A phenylalanine on one of the target's helices lay at the centre of this binding site, between a short strand and a loop rich in nonpolar residues. The target was an Arm DNA-binding domain-containing protein from Chitinophagaceae, and the binder was a 121-residue nanobody. All structures and binding outcomes here were computed, and none came from an experiment.

Target sequence: MSLPIKLICRKNRVHADGTCSVFVQYCCNENQKPLFGTDVKISPIYWDSGSRCISERLPANHGDYNELNDELRACLKFIQWLYYGCFGLQLR

Starting nanobody: QVQLQESGGGLVQPGGSLRLSCAASGRISDEYDASWFRQAPGKEREFVAVATWSGDRTFYADSVQGRFTVSRDDAKNTVYLQMNSLKPEDTAVYYCAILSRESEYFARLYWGQGTQVTVSA

The predicted pose of the binder on its target:
């Protein structure tokens, strides 16, 4: 079962420190694709677009890639629960 | 920005109770959902409970239904998780999460740093 929810890294919007923000995107339909901001920022060279996760090559002083990926998956689960598990979410 | 601080964790015997608190500092939207997640060693974070703004409803994972109660006190910007009849399998780091709706097409997720709950005989 494919869900319309995915992680994206906005590689075309790099911050002054060289990182980009990671978002959960929910594709309600062709015209409504709301974004859910996470607190995760990483250099785009460490974002694996194919698997939609942070690469294990992330240097330790940038964070623990396992812990950061666990947080990103938890963000996905939170949004999934609100949309599919409990009730519909009306975004404003 | 918004910071979440969990408290109330600790060591408890099976059958005991704990009450977790999550205090939010900074400005969040009046329209927010609050949730609890937990993570046992070697496992991914799993959903525990949510208190929604819309419809003022609560929902629980099957494993905690009837034992845990989520609530919130909007006057104090604080979310609670009352945990009763605790079992060793409830041992985990418990995380508070808030989804704050900022606009029609954007909301922001905030996570706390976690509080350890250990249930052992």

Residues are numbered sequentially along each chain, without an antibody numbering scheme. At the start, that phenylalanine, target F78, was surrounded by binder S35, F37, A97, L99 and L109. The nanobody's CDR3 ran along the target strand, making backbone hydrogen bonds to L35 and G37. Each trial mutated the best design so far and was judged against it.

Trial 1 made R101M and F106L in CDR3, and the variant was far less likely to bind, by the model. Binder F106 had rested on target F23, L35 and G37, while R101 only grazed target L89 and L91. The variant had no reliable pose, so neither mutation could be singled out.

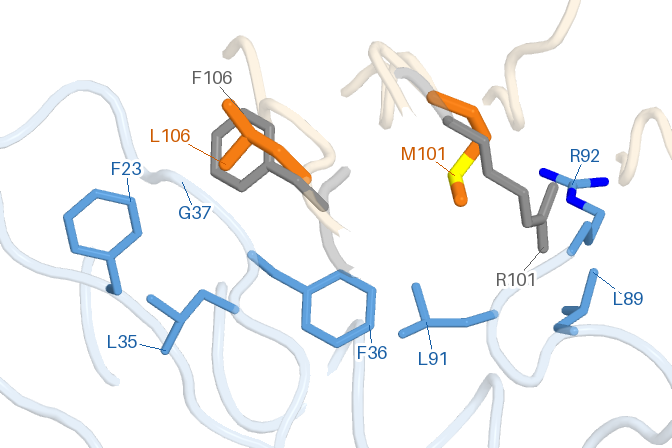
R101M and F106L near target F23, L35, G37, L89 and L91, with old side chains gray, new ones orange and target residues blue. Dashes in these pictures mark polar contacts in a single prediction; the text counts only contacts that most of the models share.

In trial 2, T52P in CDR2 and L109P in CDR3 were expected to reduce affinity sharply. Binder T52 had touched target F87, and L109 had hydrogen-bonded to the backbone of target G37 while lying against C75, F78 and I79. Proline lacks an amide hydrogen and may have disrupted the strand pairing, though no dependable pose emerged to show it.

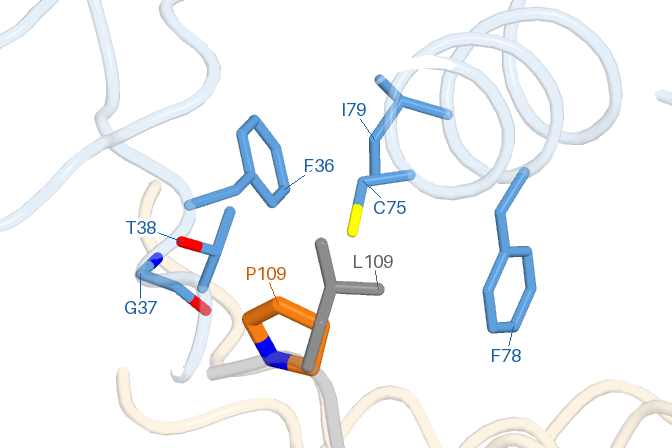
L109P, laid onto the earlier design's pose, near target G37, C75, F78 and I79.

Trial 3 combined T52R with E104D in CDR3, which made binding more likely, by the model, and both were kept. Binder R52 only brushed target L82, C86 and G88, and the contacts of positions 52 and 59 with target F87 disappeared. D104 lost the glutamate's contact with target R92, while D33 in CDR1 gained one with target L82. These contacts did not readily explain the gain.

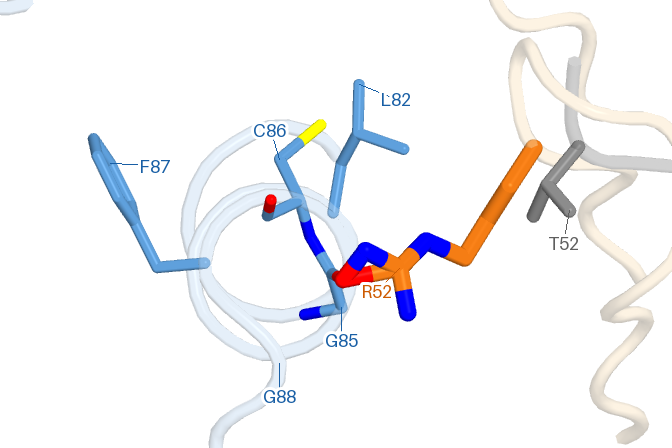
T52R beside target L82, C86, F87 and G88.

L109F alone, in trial 4, was expected to enhance affinity greatly and was carried forward. The phenylalanine kept the backbone bond to target G37 and the contacts with T38, C75 and F78, and also reached V24, F36 and I79. The larger ring probably filled the greasy pocket between strand and helix more completely than leucine had.

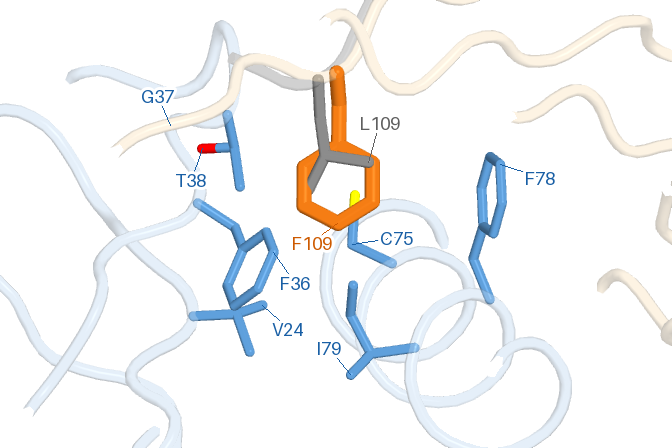
L109F among target V24, F36, T38, C75, F78 and I79.

Trial 5 tried F106Y, which left predicted affinity about the same and was not kept. Tyrosine lay on target F23, L35 and G37 just as phenylalanine had, suggesting that the added hydroxyl was tolerated but offered little.

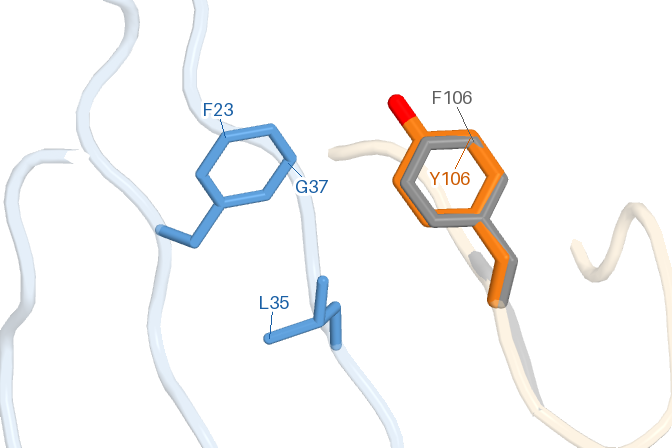
F106Y against target F23, L35 and G37.

With A97F and L99V in CDR3, the design of trial 6 was less likely to bind, by the model. The ring at 97 added target C75 to its F78 contact, but the shorter valine no longer reached target F36. The pose shifted, separating binder D33, S35 and F37 from target L82, F78 and K77, respectively. Crowding at 97, lost packing at 99, or both could have been responsible.

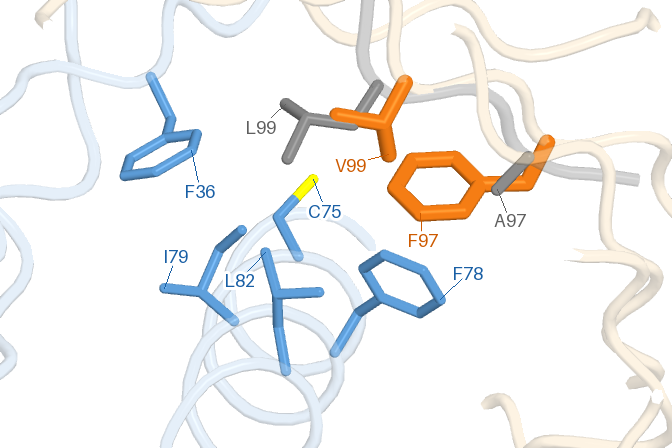
A97F and L99V around target F36, C75 and F78.

Trial 7 introduced S35G in CDR1 and L99F, Y105M and R108P in CDR3, with a large expected reduction in affinity. Binder S35 and L99 had both touched target F78, Y105 had paired with the backbone of target L35, and R108 had skimmed target G37 and T38. The model could not place the variant convincingly. A proline within the pairing segment was one possible cause among several.

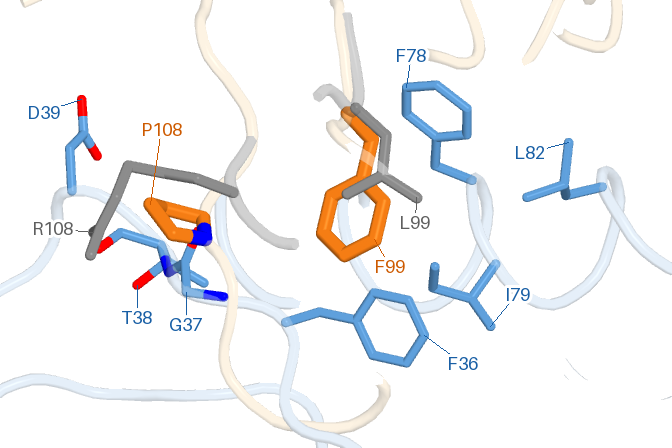
L99F and R108P, laid onto the earlier design's pose, near target F36, G37, T38 and F78.

F109S, in trial 8, made binding far less likely, by the model. A small polar side chain replaced the ring that had touched target V24, F36, T38, C75, F78 and I79, and no reliable pose remained. Serine could still have made the backbone bond, so the loss pointed to the importance of filling this pocket.

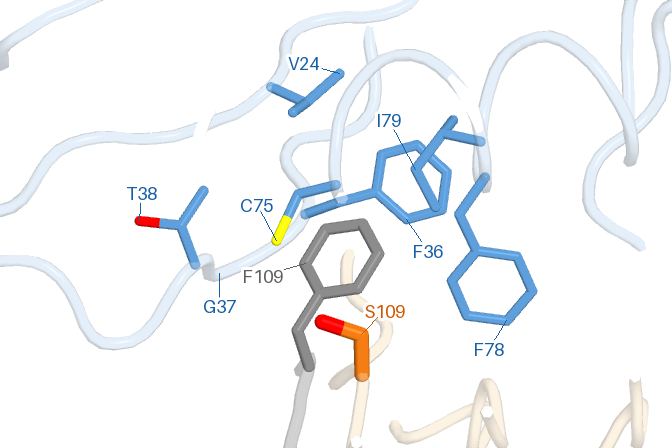
F109S among target V24, F36, C75, F78 and I79.

Trial 9 paired F106L with A107G in CDR3. They were expected to enhance affinity, and both entered the best design so far. Leucine touched only target L35, while glycine gave up the contact with target F36 but kept the backbone bonds to L35 and G37. Lost contacts could not account for the gain, though glycine may have eased the strand pairing. F106L had also appeared in trial 1, so it was evidently not harmful in every setting.

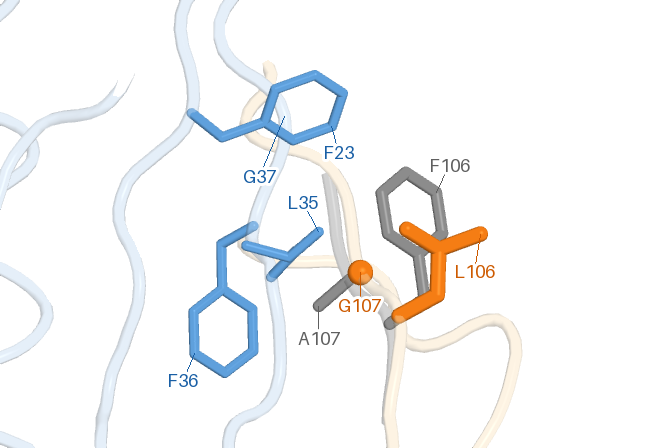
F106L and A107G along target F23, L35, F36 and G37.

The S35M variant of trial 10 was less likely to bind, by the model. Methionine reached beyond target F78 to W81 and L82, but binder V50 lost F78, and framework R45 lost its packing and backbone bond with target D70. The longer side chain may have pushed the nanobody out of its seat on the helix.

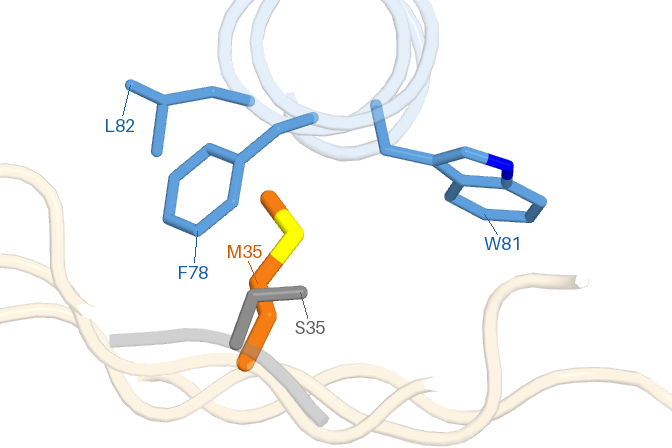
S35M facing target F78, W81 and L82.

In trial 11, W53G in CDR2 and R101Y left the modelled likelihood of binding essentially unchanged, and the pair was set aside. Position 53 had no lasting target contact in either form. Position 101 traded a hydrogen bond to target Y83 for packing on F36. Binder R52 gained target F87 while V50 lost target F78 and W81, so gains and losses may have cancelled.

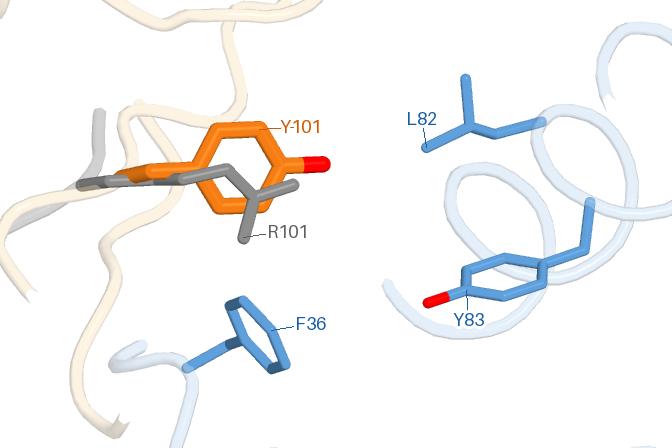
R101Y near target F36, L82 and Y83.

Trial 12, L99G, was expected to reduce affinity steeply. Leucine had bridged target F36 and F78, whereas glycine scarcely met F78. A new salt bridge between binder R108 and target D39 did not compensate. Removing the side chain probably left a cavity in the hydrophobic core of the interface.

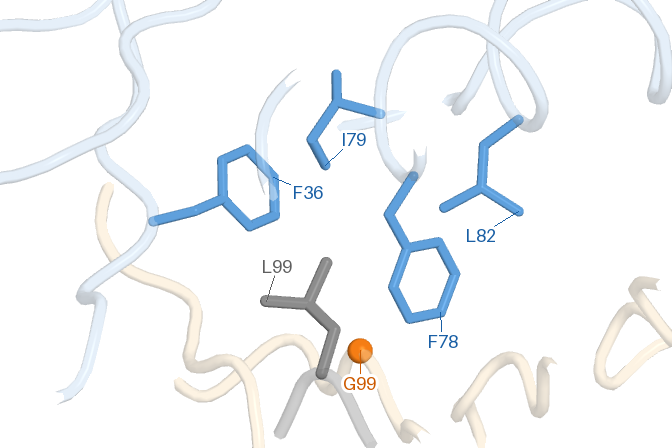
L99G near target F36, F78, I79 and L82.

R52L, I98L, Y105R and F109Y together made the design of trial 13 far less likely to bind, by the model. Binder R52 had touched target L82, I98 had grazed target F78, and Y105 had lain against target Q32. Placing a hydroxyl in the nonpolar pocket around position 109 may have been costly, but four changes and no trustworthy pose left the cause open.

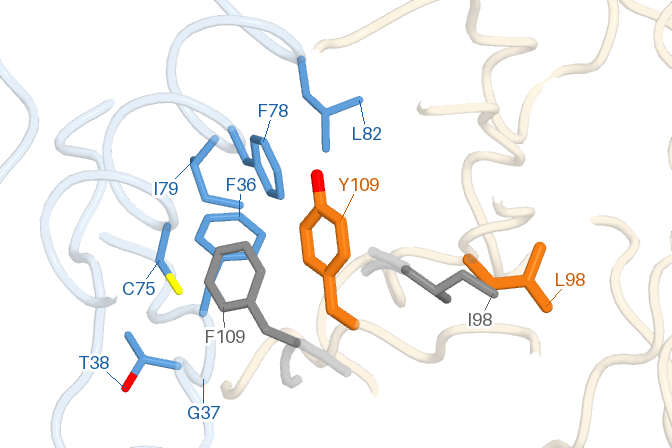
I98L and F109Y near target F36, C75, F78 and I79.

Trial 14 made D33I in CDR1, which was expected to reduce affinity. Isoleucine touched the same target residues as aspartate, F78 and L82. Elsewhere, binder R57 and R101 gained target F87 and L91, while V50 lost target F78 and W81. The contacts gave no clear reason, but a greasier residue beside a greasy patch did not help here.

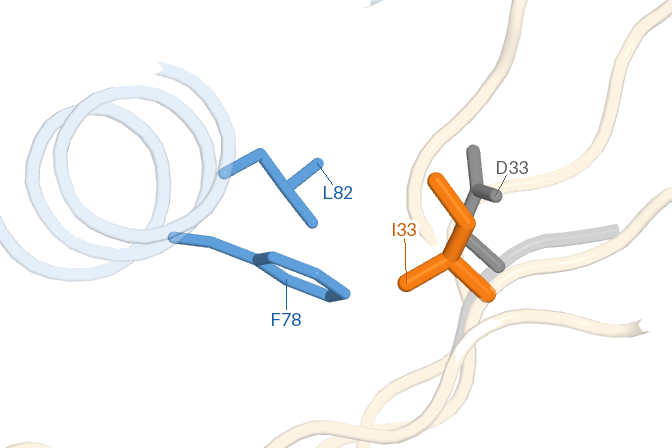
D33I beside target F78 and L82.

For trial 15, R52Q and F59Y in CDR2 came with R108G and F109T, and binding became far less likely, by the model. Binder F59 had lain on target W81 and G85, R52 on L82, and R108 had only skirted the target strand. No credible pose was found. Given the result for F109S, losing the ring at 109 was a likely contributor.

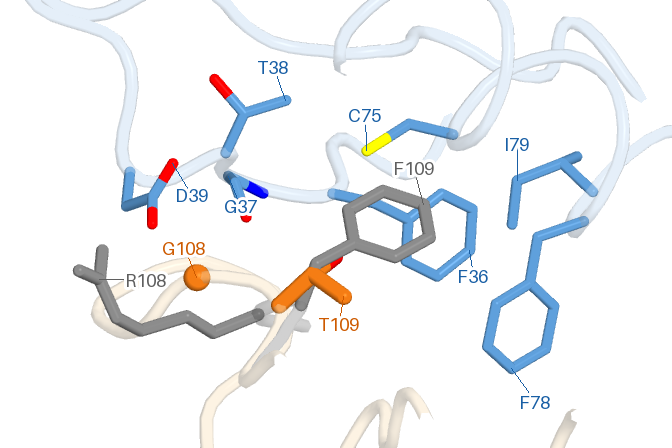
R108G and F109T, laid onto the earlier design's pose, near target G37, T38, D39, C75 and F78.

Trial 16 brought R52I, A97Y, D104Y and G107F, and the set was expected to reduce affinity. Binder I52 added target C86, Y97 hydrogen-bonded to the backbone of target E71, and Y104 found no stable partner. F107 touched target F36 but lost the backbone bond to L35. Weaker strand pairing or bulk at 97 may have outweighed the new contacts.

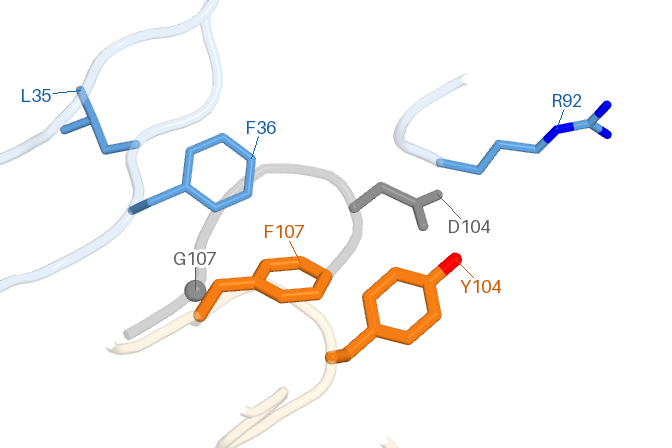
D104Y and G107F near target L35, F36 and R92.

Trial 17 joined Y32F in CDR1 with W53G, R101Y and L106Y. The variant was more likely to bind, by the model, and was kept. Binder Y101 gave up the bond to target Y83 but lay against F36, L89 and Q90, and Y106 regained target F23. F32 just reached target Q90, and G53 remained out of contact. Binder R52 now packed against target F87 and hydrogen-bonded to the backbone of F87 and G88, although V50 lost its helix contacts. W53G and R101Y had been neutral in trial 11, so the gain presumably needed one or both of the other mutations.

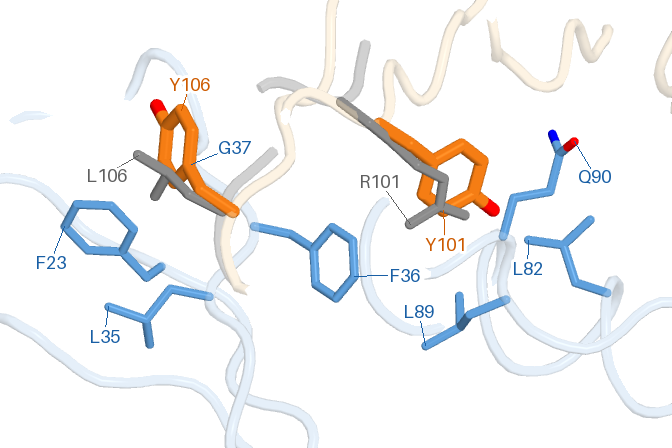
R101Y and L106Y near target F23, L35, F36, L89 and Q90.

This design was the best overall, carrying Y32F, T52R, W53G, R101Y, E104D, F106Y, A107G and L109F. By the model, it was far more likely to bind than the starting nanobody, and its interface was predicted with confidence.

Final nanobody: QVQLQESGGGLVQPGGSLRLSCAASGRISDEFDASWFRQAPGKEREFVAVARGSGDRTFYADSVQGRFTVSRDDAKNTVYLQMNSLKPEDTAVYYCAILSYESDYYGRFYWGQGTQVTVSA

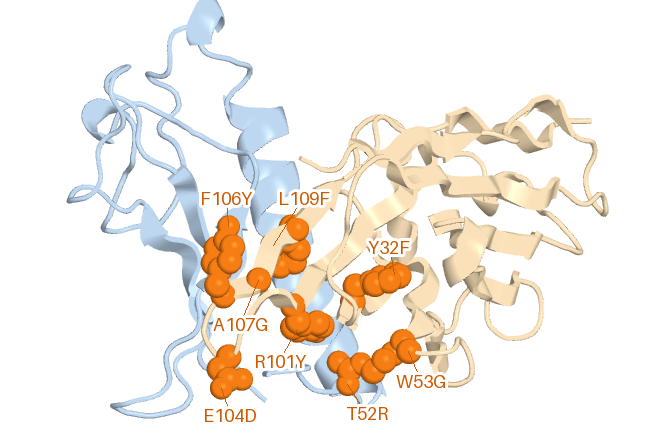
The final complex, with the target pale blue, the binder pale orange and side chains that differ from the start as orange spheres.

The predictions favored, above all, hydrophobic filling around target F36 and F78, with phenylalanine at binder position 109 and leucine at 99. They also favored designs that preserved the CDR3 backbone bonds to target L35 and G37, with a small residue at 107 and either an aromatic or leucine at 106. Around this core, the final model placed binder R52, F59 and Y101 against the target's F87 to Q90 loop, framework F47 on target W81, and E44 and R45 in salt bridges with target R73, K77 and D70.

The predictions argued against serine at 109, glycine at 99, methionine at 35 and isoleucine at 33, each tested alone. Bulky aromatics at 97 or 107 and prolines at 108 or 109 also looked best avoided, though they were tried only alongside other mutations.